Substitutions in an antibody Fv against a cupin domain

Our target was a cupin domain from Actinomycetes: MTPMDPVTRELLLTAPVEPLTVDRIEVRRITMAPGTAPGAHTHNGPVVGTVLEGSVLVQVGDEEPRILRAGDPFYEPADVPVPHFDALEDGVVFLACFPLPPGQDAELTMLP

The starting Fv, numbered sequentially along each chain, was: VH: EVTLKESGPALVKPTQTLTLTCTFSGFSLSTKGMFVGWIRQPPGKALEWLANIWRNDVEFYNPSLKNRLTISKDTSKNQVVLTMTNMDPVDTATYYCARGYKMVFDVWGQGTMVTVSS VL: DIQMTQSPSSLSASVGDRVTITCLASEDISNYLAWYQQKPGKAPKLLIYAADKLQSGVPSRFSGSGSGTDYTLTISSLQPEDFATYYCQQNLGILWTFGGGTKVEIK

Structure prediction before any mutation:
């Protein structure tokens, strides 16, 4: 067996984004109780994150739905509907990173 | 050419379990975003969605029927199977399987009529 | 659950007429809507996806429009082969629902 390198790196996600000017990145830890299904929404900017604990059903745009668990990354493009971000039976805790342009706050818009 | 064909019993007695097989060709359920769903149509009535299974094994069921339905796949045989327990005469319908891509059913099987009676 | 109310339930029209069929969703479905055509004794056929995008092989006389809760299928010049029942279907959520159908009869 070959010796392990002291540092290993694995690419988990490449998020294609349109160029934007960013002067800050907000990082939030978000906790959703078991069974929380907030409804379809959009973000006014790209959102990248990872699940810390529990599990969540995620569907972005017209892509296949996925169940994410601890260590799984996700990407929500700006202005693309997210029909599902639903905490499953264990709930979910996740980090969400919001790259933000000057003067813009992270906004989530519920689809009525 | 993409085709799907439903197979199973034409007659089922009340309380029995229905097992339907969708055999398809011309596509693989290993393609990202691909899914197979089941839809039924009682005689003279509207379409009713039953269940979907995606290539990544995510399964969704009509909530009014969830405790009666099981959907599964065998990718090596190009098959998707629907099982519906405790059949009742109100479940008499034509049952369709359909290929889905990007959240729509773009190719349908011809359907199979299932009658539930004594 | 997102309910789909489709109207009219039936209509009769002459060849060459413009025909309009409406679906009303109980909540905003953000163009997550498809239209299907079903001829008697046949399986449904996809016509329109994403509210306004024409499926390959579908004649250009068919079009979809609308947004939010209100969606419309239009047949610009009705042909004899358009005798069928038309269904809308929302696909925003994982619980998918069809409209009740609109039967189009040719005079």
């Amino acid at each position: 067996m070959t010796p392990m390198d002291p540092v290993t790196r694995e690419l988990l996600l490449t998020a294609p984004v349109e160029p934007l000017t960013v002067d800050r990145i907000e990082v939030r830890r978000i906790t959703m109780a078991p069974g929380t299904a907030p409804g379809a929404h959009t973000h006014n900017g790209p959102v990248v994150g990872t699940v810390l604990e529990g599990s969540v059903l995620v569907q972005v745009g017209d892509e296949e739905p996925r169940i994410l668990r601890a260590g799984d990354p996700f990407y929500e493009p700006a202005d693309v509907p997210v029909p599902h971000f639903d905490a499953l039976e264990d709930g979910v805790v996740f980090l969400a990173c919001f790259p933000l342009p000057p003067g813009q706050d992270a906004e989530l818009t519920m689809l009525p | 050419e993409v085709t799907l064909k439903e197979s199973g019993p034409a007659l089922v007695k009340p309380t029995q379990t229905l097992t339907l097989t969708c055999t398809f060709s011309g596509f693989s359920l290993s393609t990202k975003g691909m899914f197979v769903g089941w839809i039924r149509q009682p005689p003279g009535k509207a379409l009713e969605w039953l269940a979907n299974i995606w290539r990544n094994d995510v399964e969704f069921y009509n909530p009014s029927l969830k405790n009666r339905l099981t959907i599964s796949k065998d990718t090596s045989k190009n098959q998707v199977v629907l099982t519906m327990t405790n059949m009742d005469p109100v479940d008499t319908a034509t049952y369709y399987c359909a290929r889905g891509y990007k959240m729509v059913f773009d190719v349908w099987g011809q359907g199979t009529m299932v009658t539930v009676s004594s | 659950d997102i309910q789909m109310t489709q109207s009219p339930s039936s209509l009769s029209a002459s060849v060459g007429d413009r025909v309009t069929i409406t679906c009303l969703a109980s909540e905003d479905i953000s163009n997550y809507l498809a239209w299907y055509q079903q001829k008697p004794g046949k399986a449904p056929k996809l016509l329109i996806y994403a509210a306004d995008k024409l499926q390959s092989g579908v004649p250009s006389r068919f079009s979809g429009s609308g947004s939010g809760t209100d969606y419309t299928l239009t047949i610009s010049s009705l042909q004899p082969e358009d005798f069928a029942t038309y269904y809308c279907q929302q696909n925003l959520g994982i619980l998918w629902t069809f409209g009740g159908g609109t039967k189009v009869e040719i005079k």

All structures and effects on binding were computed, and none was tested by experiment.

The first mutant carried VL E27R, in CDR-L1, and the predicted effect was positive. The glutamate had rested against target P112, whereas the arginine only grazed it, so packing did not explain the gain. P112 ends the chain of an acidic target, and a positive charge plausibly suited it better than a negative one. This mutant became the incumbent, our best design so far.

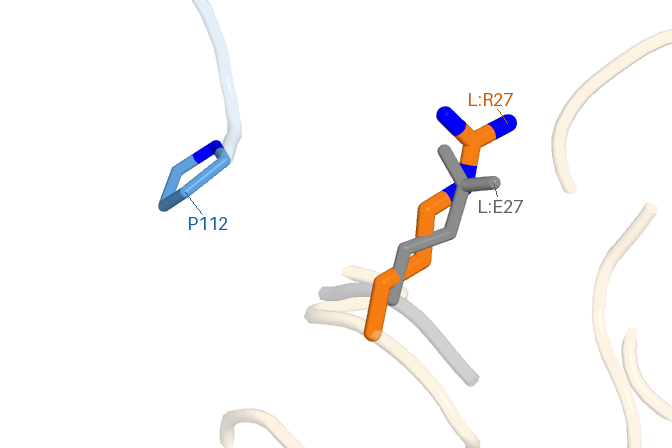
VL E27R beside target P112, with the old side chain gray, the new one orange and the target blue. Each close-up shows one of several predicted models, with close polar atoms joined by dashes; the text counts only contacts that most of the models share.

VH F105L, in CDR-H3, was favored by the calculation too. Neither side chain made lasting contact with the target, and a salt bridge from VH K102 to target D62 disappeared. The contacts left the gain unexplained, although a smaller residue might have let the loop settle differently. The substitution joined VL R27 in the incumbent.

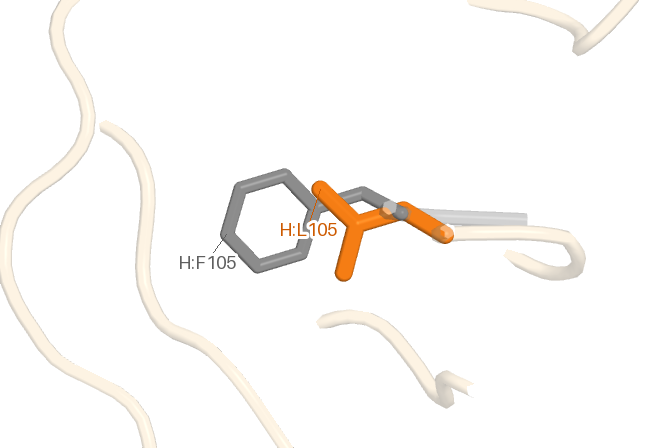
VH F105L, with no target residue near enough to draw.

Back in CDR-L1, VL R27W was predicted to impair binding severely. In the incumbent, the arginine now donated a hydrogen bond to the backbone of target L111. Tryptophan gave that up and lay against target P112, while neighboring VL D28 lost its own contact with that proline. The target's tail apparently suited a flexible, positive side chain better than a bulky ring. Arginine stayed.

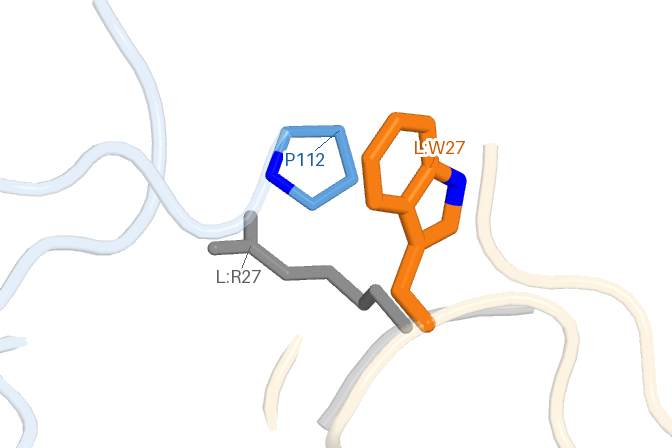
VL R27W near target P112, with the old binder laid onto the new pose.

With VH W54F, in CDR-H2, predicted binding was essentially unchanged. Phenylalanine sat against target E64 and P65 just as tryptophan had, suggesting that one aromatic ring could cover this stretch of loop. The incumbent kept its tryptophan.

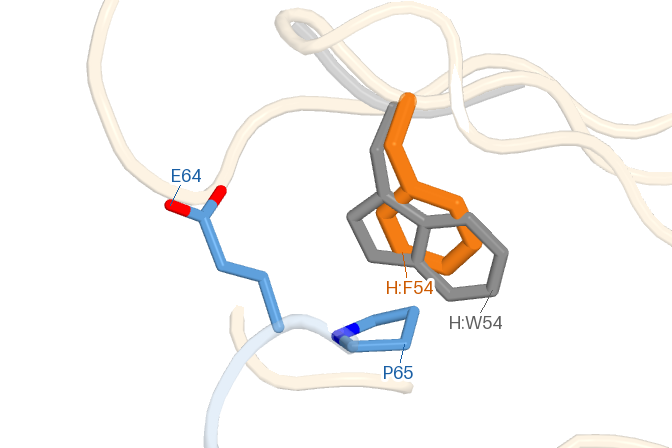
VH W54F with target E64 and P65.

At the same position, VH W54L was strongly disfavored by the calculation. This mutant could not be placed reliably on the target, so we had no new contacts to interpret. Taken with the phenylalanine result, it suggested that target E64 and P65 needed a flat aromatic face, which a branched aliphatic side chain cannot offer. Leucine was dropped.

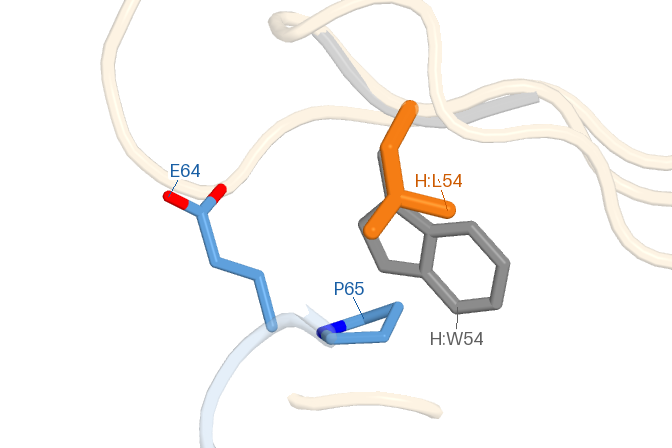
VH W54L laid onto the earlier design's pose, with target E64 and P65.

In CDR-H1, VH G33Y had a large negative predicted effect. The backbone hydrogen bond that glycine made to target E64 survived, and tyrosine added packing against target E63 and E64, plus a hydrogen bond to E63. Across the interface, however, VL I94 lost its backbone hydrogen bond to target H84 and its contact with target P65. The added bulk probably shifted the Fv at a cost exceeding the local gain, and glycine remained.

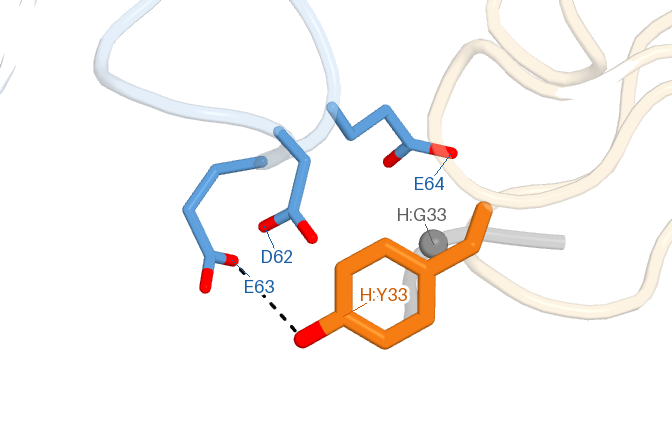
VH G33Y with target D62, E63 and E64.

The calculation disfavored VL L95S, in CDR-L3. Neither residue touched the target consistently, but adjacent VL I94 came away from target P65, and VL R27 lost its bond to target L111. Leucine may have braced the loop in a way that a small, polar serine could not. The incumbent stood.

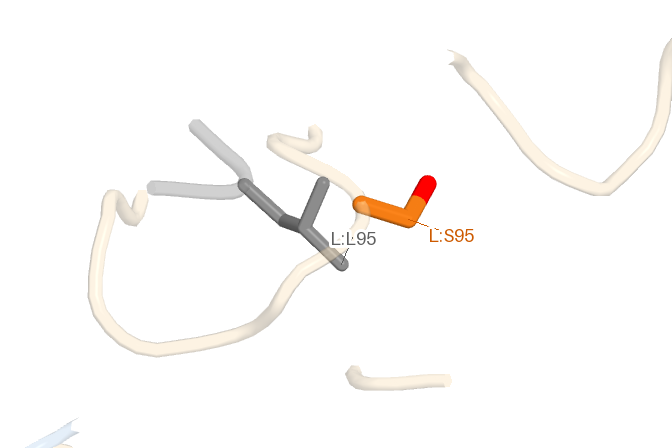
VL L95S, with no target residue within drawing range.

VH F60L, in CDR-H2, was predicted to impair binding. Phenylalanine had covered target L57 and P65, a nonpolar patch where a strand meets a loop. Leucine met target H84 instead, and VL I94 lost its backbone hydrogen bond to that histidine. The ring's reach seemed to matter for covering the patch, and phenylalanine was retained.

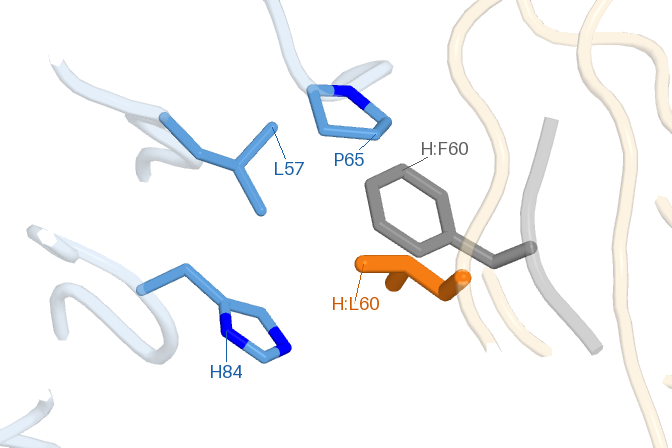
VH F60L with target L57, P65 and H84.

For VL Y32L, in CDR-L1, the predicted effect was strongly negative. Tyrosine had spanned two target loops, touching G61 and D62 in one and P81 in the other, while leucine held no steady contact. Glycine and proline offer shallow surfaces, which a broad ring presumably covered better than a shorter, branched side chain. Tyrosine stayed.

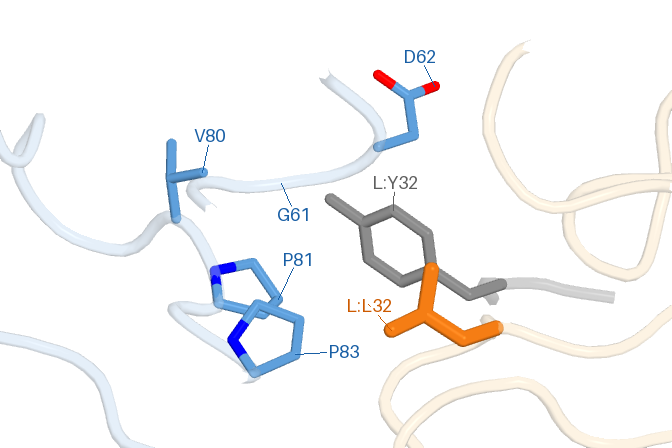
VL Y32L with target G61, D62, V80, P81 and P83.

VL I94L, in CDR-L3, was predicted to improve binding. Leucine preserved isoleucine's packing against target P65 and H84 and its backbone hydrogen bond to H84, and it also reached target strand residues L57 and Q59. These side chains are isomers, so moving the branch outward probably gave a better fit without extra bulk. Elsewhere, VH V58 met target I67 and VH K102 regained its salt bridge to target D62, although VH F60 left target P65. This mutant became the incumbent.

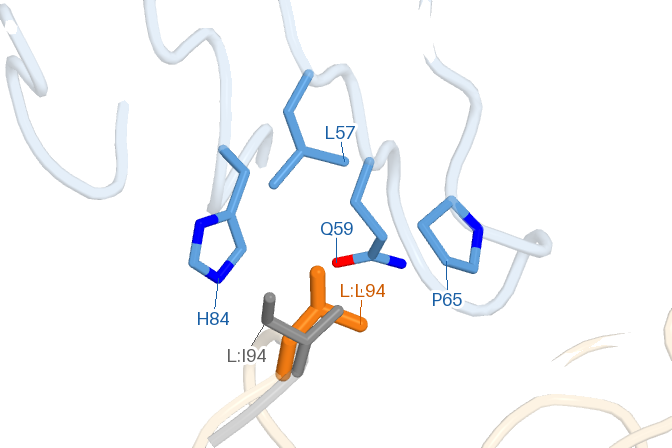
VL I94L with target L57, Q59, P65 and H84.

The calculation was indifferent to VL S30N, in CDR-L1. Serine had only brushed target P81 and L111, and asparagine settled against P81. That firmer contact seemed to add little, and the substitution was not carried forward.

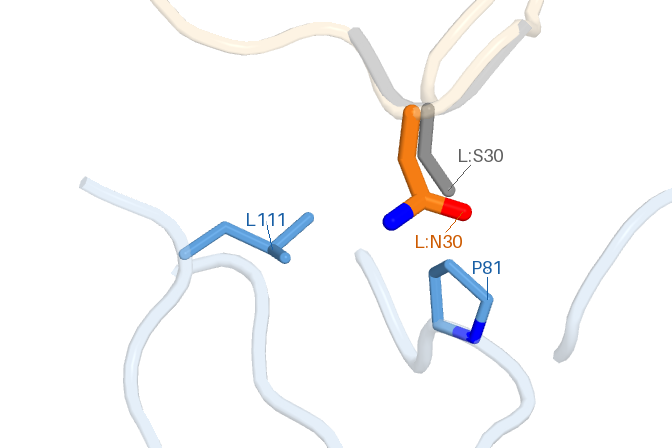
VL S30N with target P81 and L111.

Nearby, VL D28F had a neutral predicted effect. Like aspartate, phenylalanine lay against target P112, and it added a hydrogen bond between their backbones. Meanwhile VL R27 lost the bonds it had by then formed to the backbone of target L111 and P112. Gain and loss may have cancelled, and the incumbent kept aspartate.

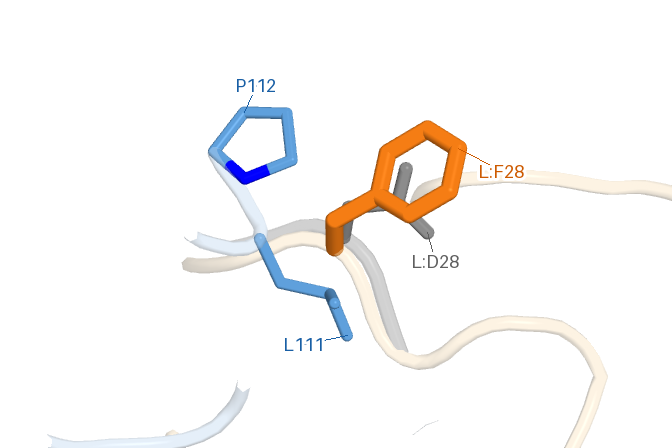
VL D28F with target L111 and P112.

In CDR-H3, VH M103A was disfavored by the calculation. Alanine still touched target D62, as methionine had, but the salt bridge from VH K102 to that aspartate broke, as did the bond from VL R27 to target P112. The longer methionine may have helped position its loop for the charge pair, and it was kept.

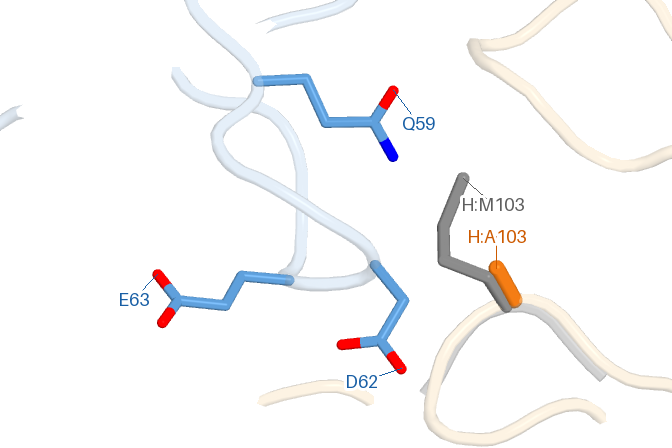
VH M103A with target Q59, D62 and E63.

VH N56W, in CDR-H2, was predicted to impair binding greatly. Asparagine had made a hydrogen bond to the backbone of target P65. Tryptophan bonded to target E64 instead and leaned on target E64 and R66, while VL R27 lost its bond to target L111. A compact side chain able to reach the backbone was apparently worth more than added surface, and asparagine remained.

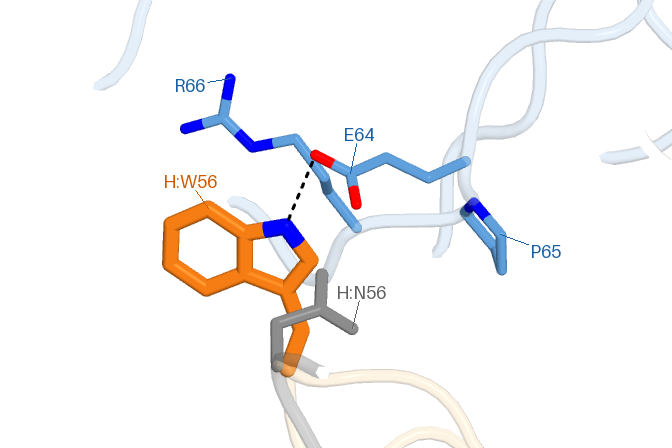
VH N56W with target E64, P65 and R66.

The predicted effect of VH M103Y, in CDR-H3, was sharply negative. Where methionine had touched only target D62, tyrosine also reached target Q59, E63 and P65 and bonded to the E63 backbone. Yet VL Y32 lost target D62, and VL R27 lost its bonds to the target's tail. The rigid ring probably displaced the light chain. With alanine seemingly too small and tyrosine too large, methionine stayed.

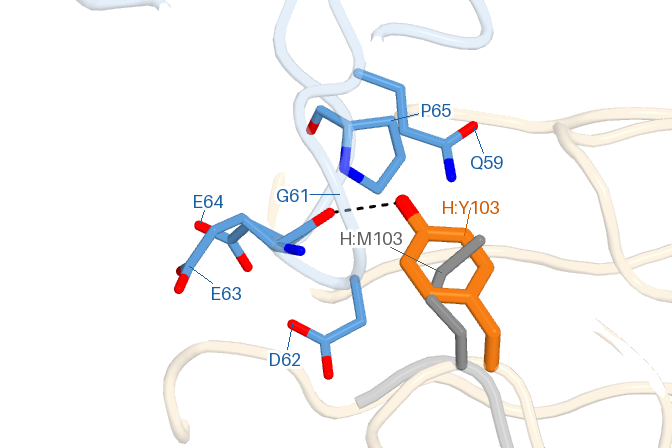
VH M103Y with target Q59 and G61 through P65.

The best design overall thus combined VL E27R, VH F105L and VL I94L. It was predicted to bind far better than the start, and its interface was modeled with confidence.

Its sequence was: VH: EVTLKESGPALVKPTQTLTLTCTFSGFSLSTKGMFVGWIRQPPGKALEWLANIWRNDVEFYNPSLKNRLTISKDTSKNQVVLTMTNMDPVDTATYYCARGYKMVLDVWGQGTMVTVSS VL: DIQMTQSPSSLSASVGDRVTITCLASRDISNYLAWYQQKPGKAPKLLIYAADKLQSGVPSRFSGSGSGTDYTLTISSLQPEDFATYYCQQNLGLLWTFGGGTKVEIK

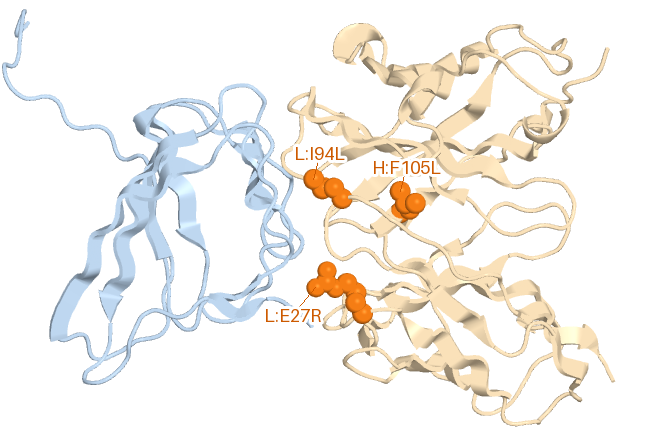
The whole final complex, with the target pale blue, the binder pale orange and the side chains that differ from the start as orange spheres.

So what did this target want from a binder? Along its acidic loop, the predictions favored an aromatic ring at VH 54 against target E64 and P65, glycine at VH 33, a compact hydrogen bond donor at VH 56 and a flexible, medium-sized residue at VH 103. VH R55 and VH K102 supplied salt bridges to target E64 and D62, though neither position was varied. Around target L57 and H84, the preference was for phenylalanine at VH 60 and leucine at VL 94. Tyrosine was favored at VL 32, between target G61 and P81, and arginine at VL 27, beside the target's tail. Away from direct contact, leucine was preferred at VH 105 and VL 95.

The predictions argued against trading the contacting aromatic rings for leucine, and against placing large rings at VH 33, VH 56, VH 103 or VL 27, where new local contacts came with losses elsewhere in the interface.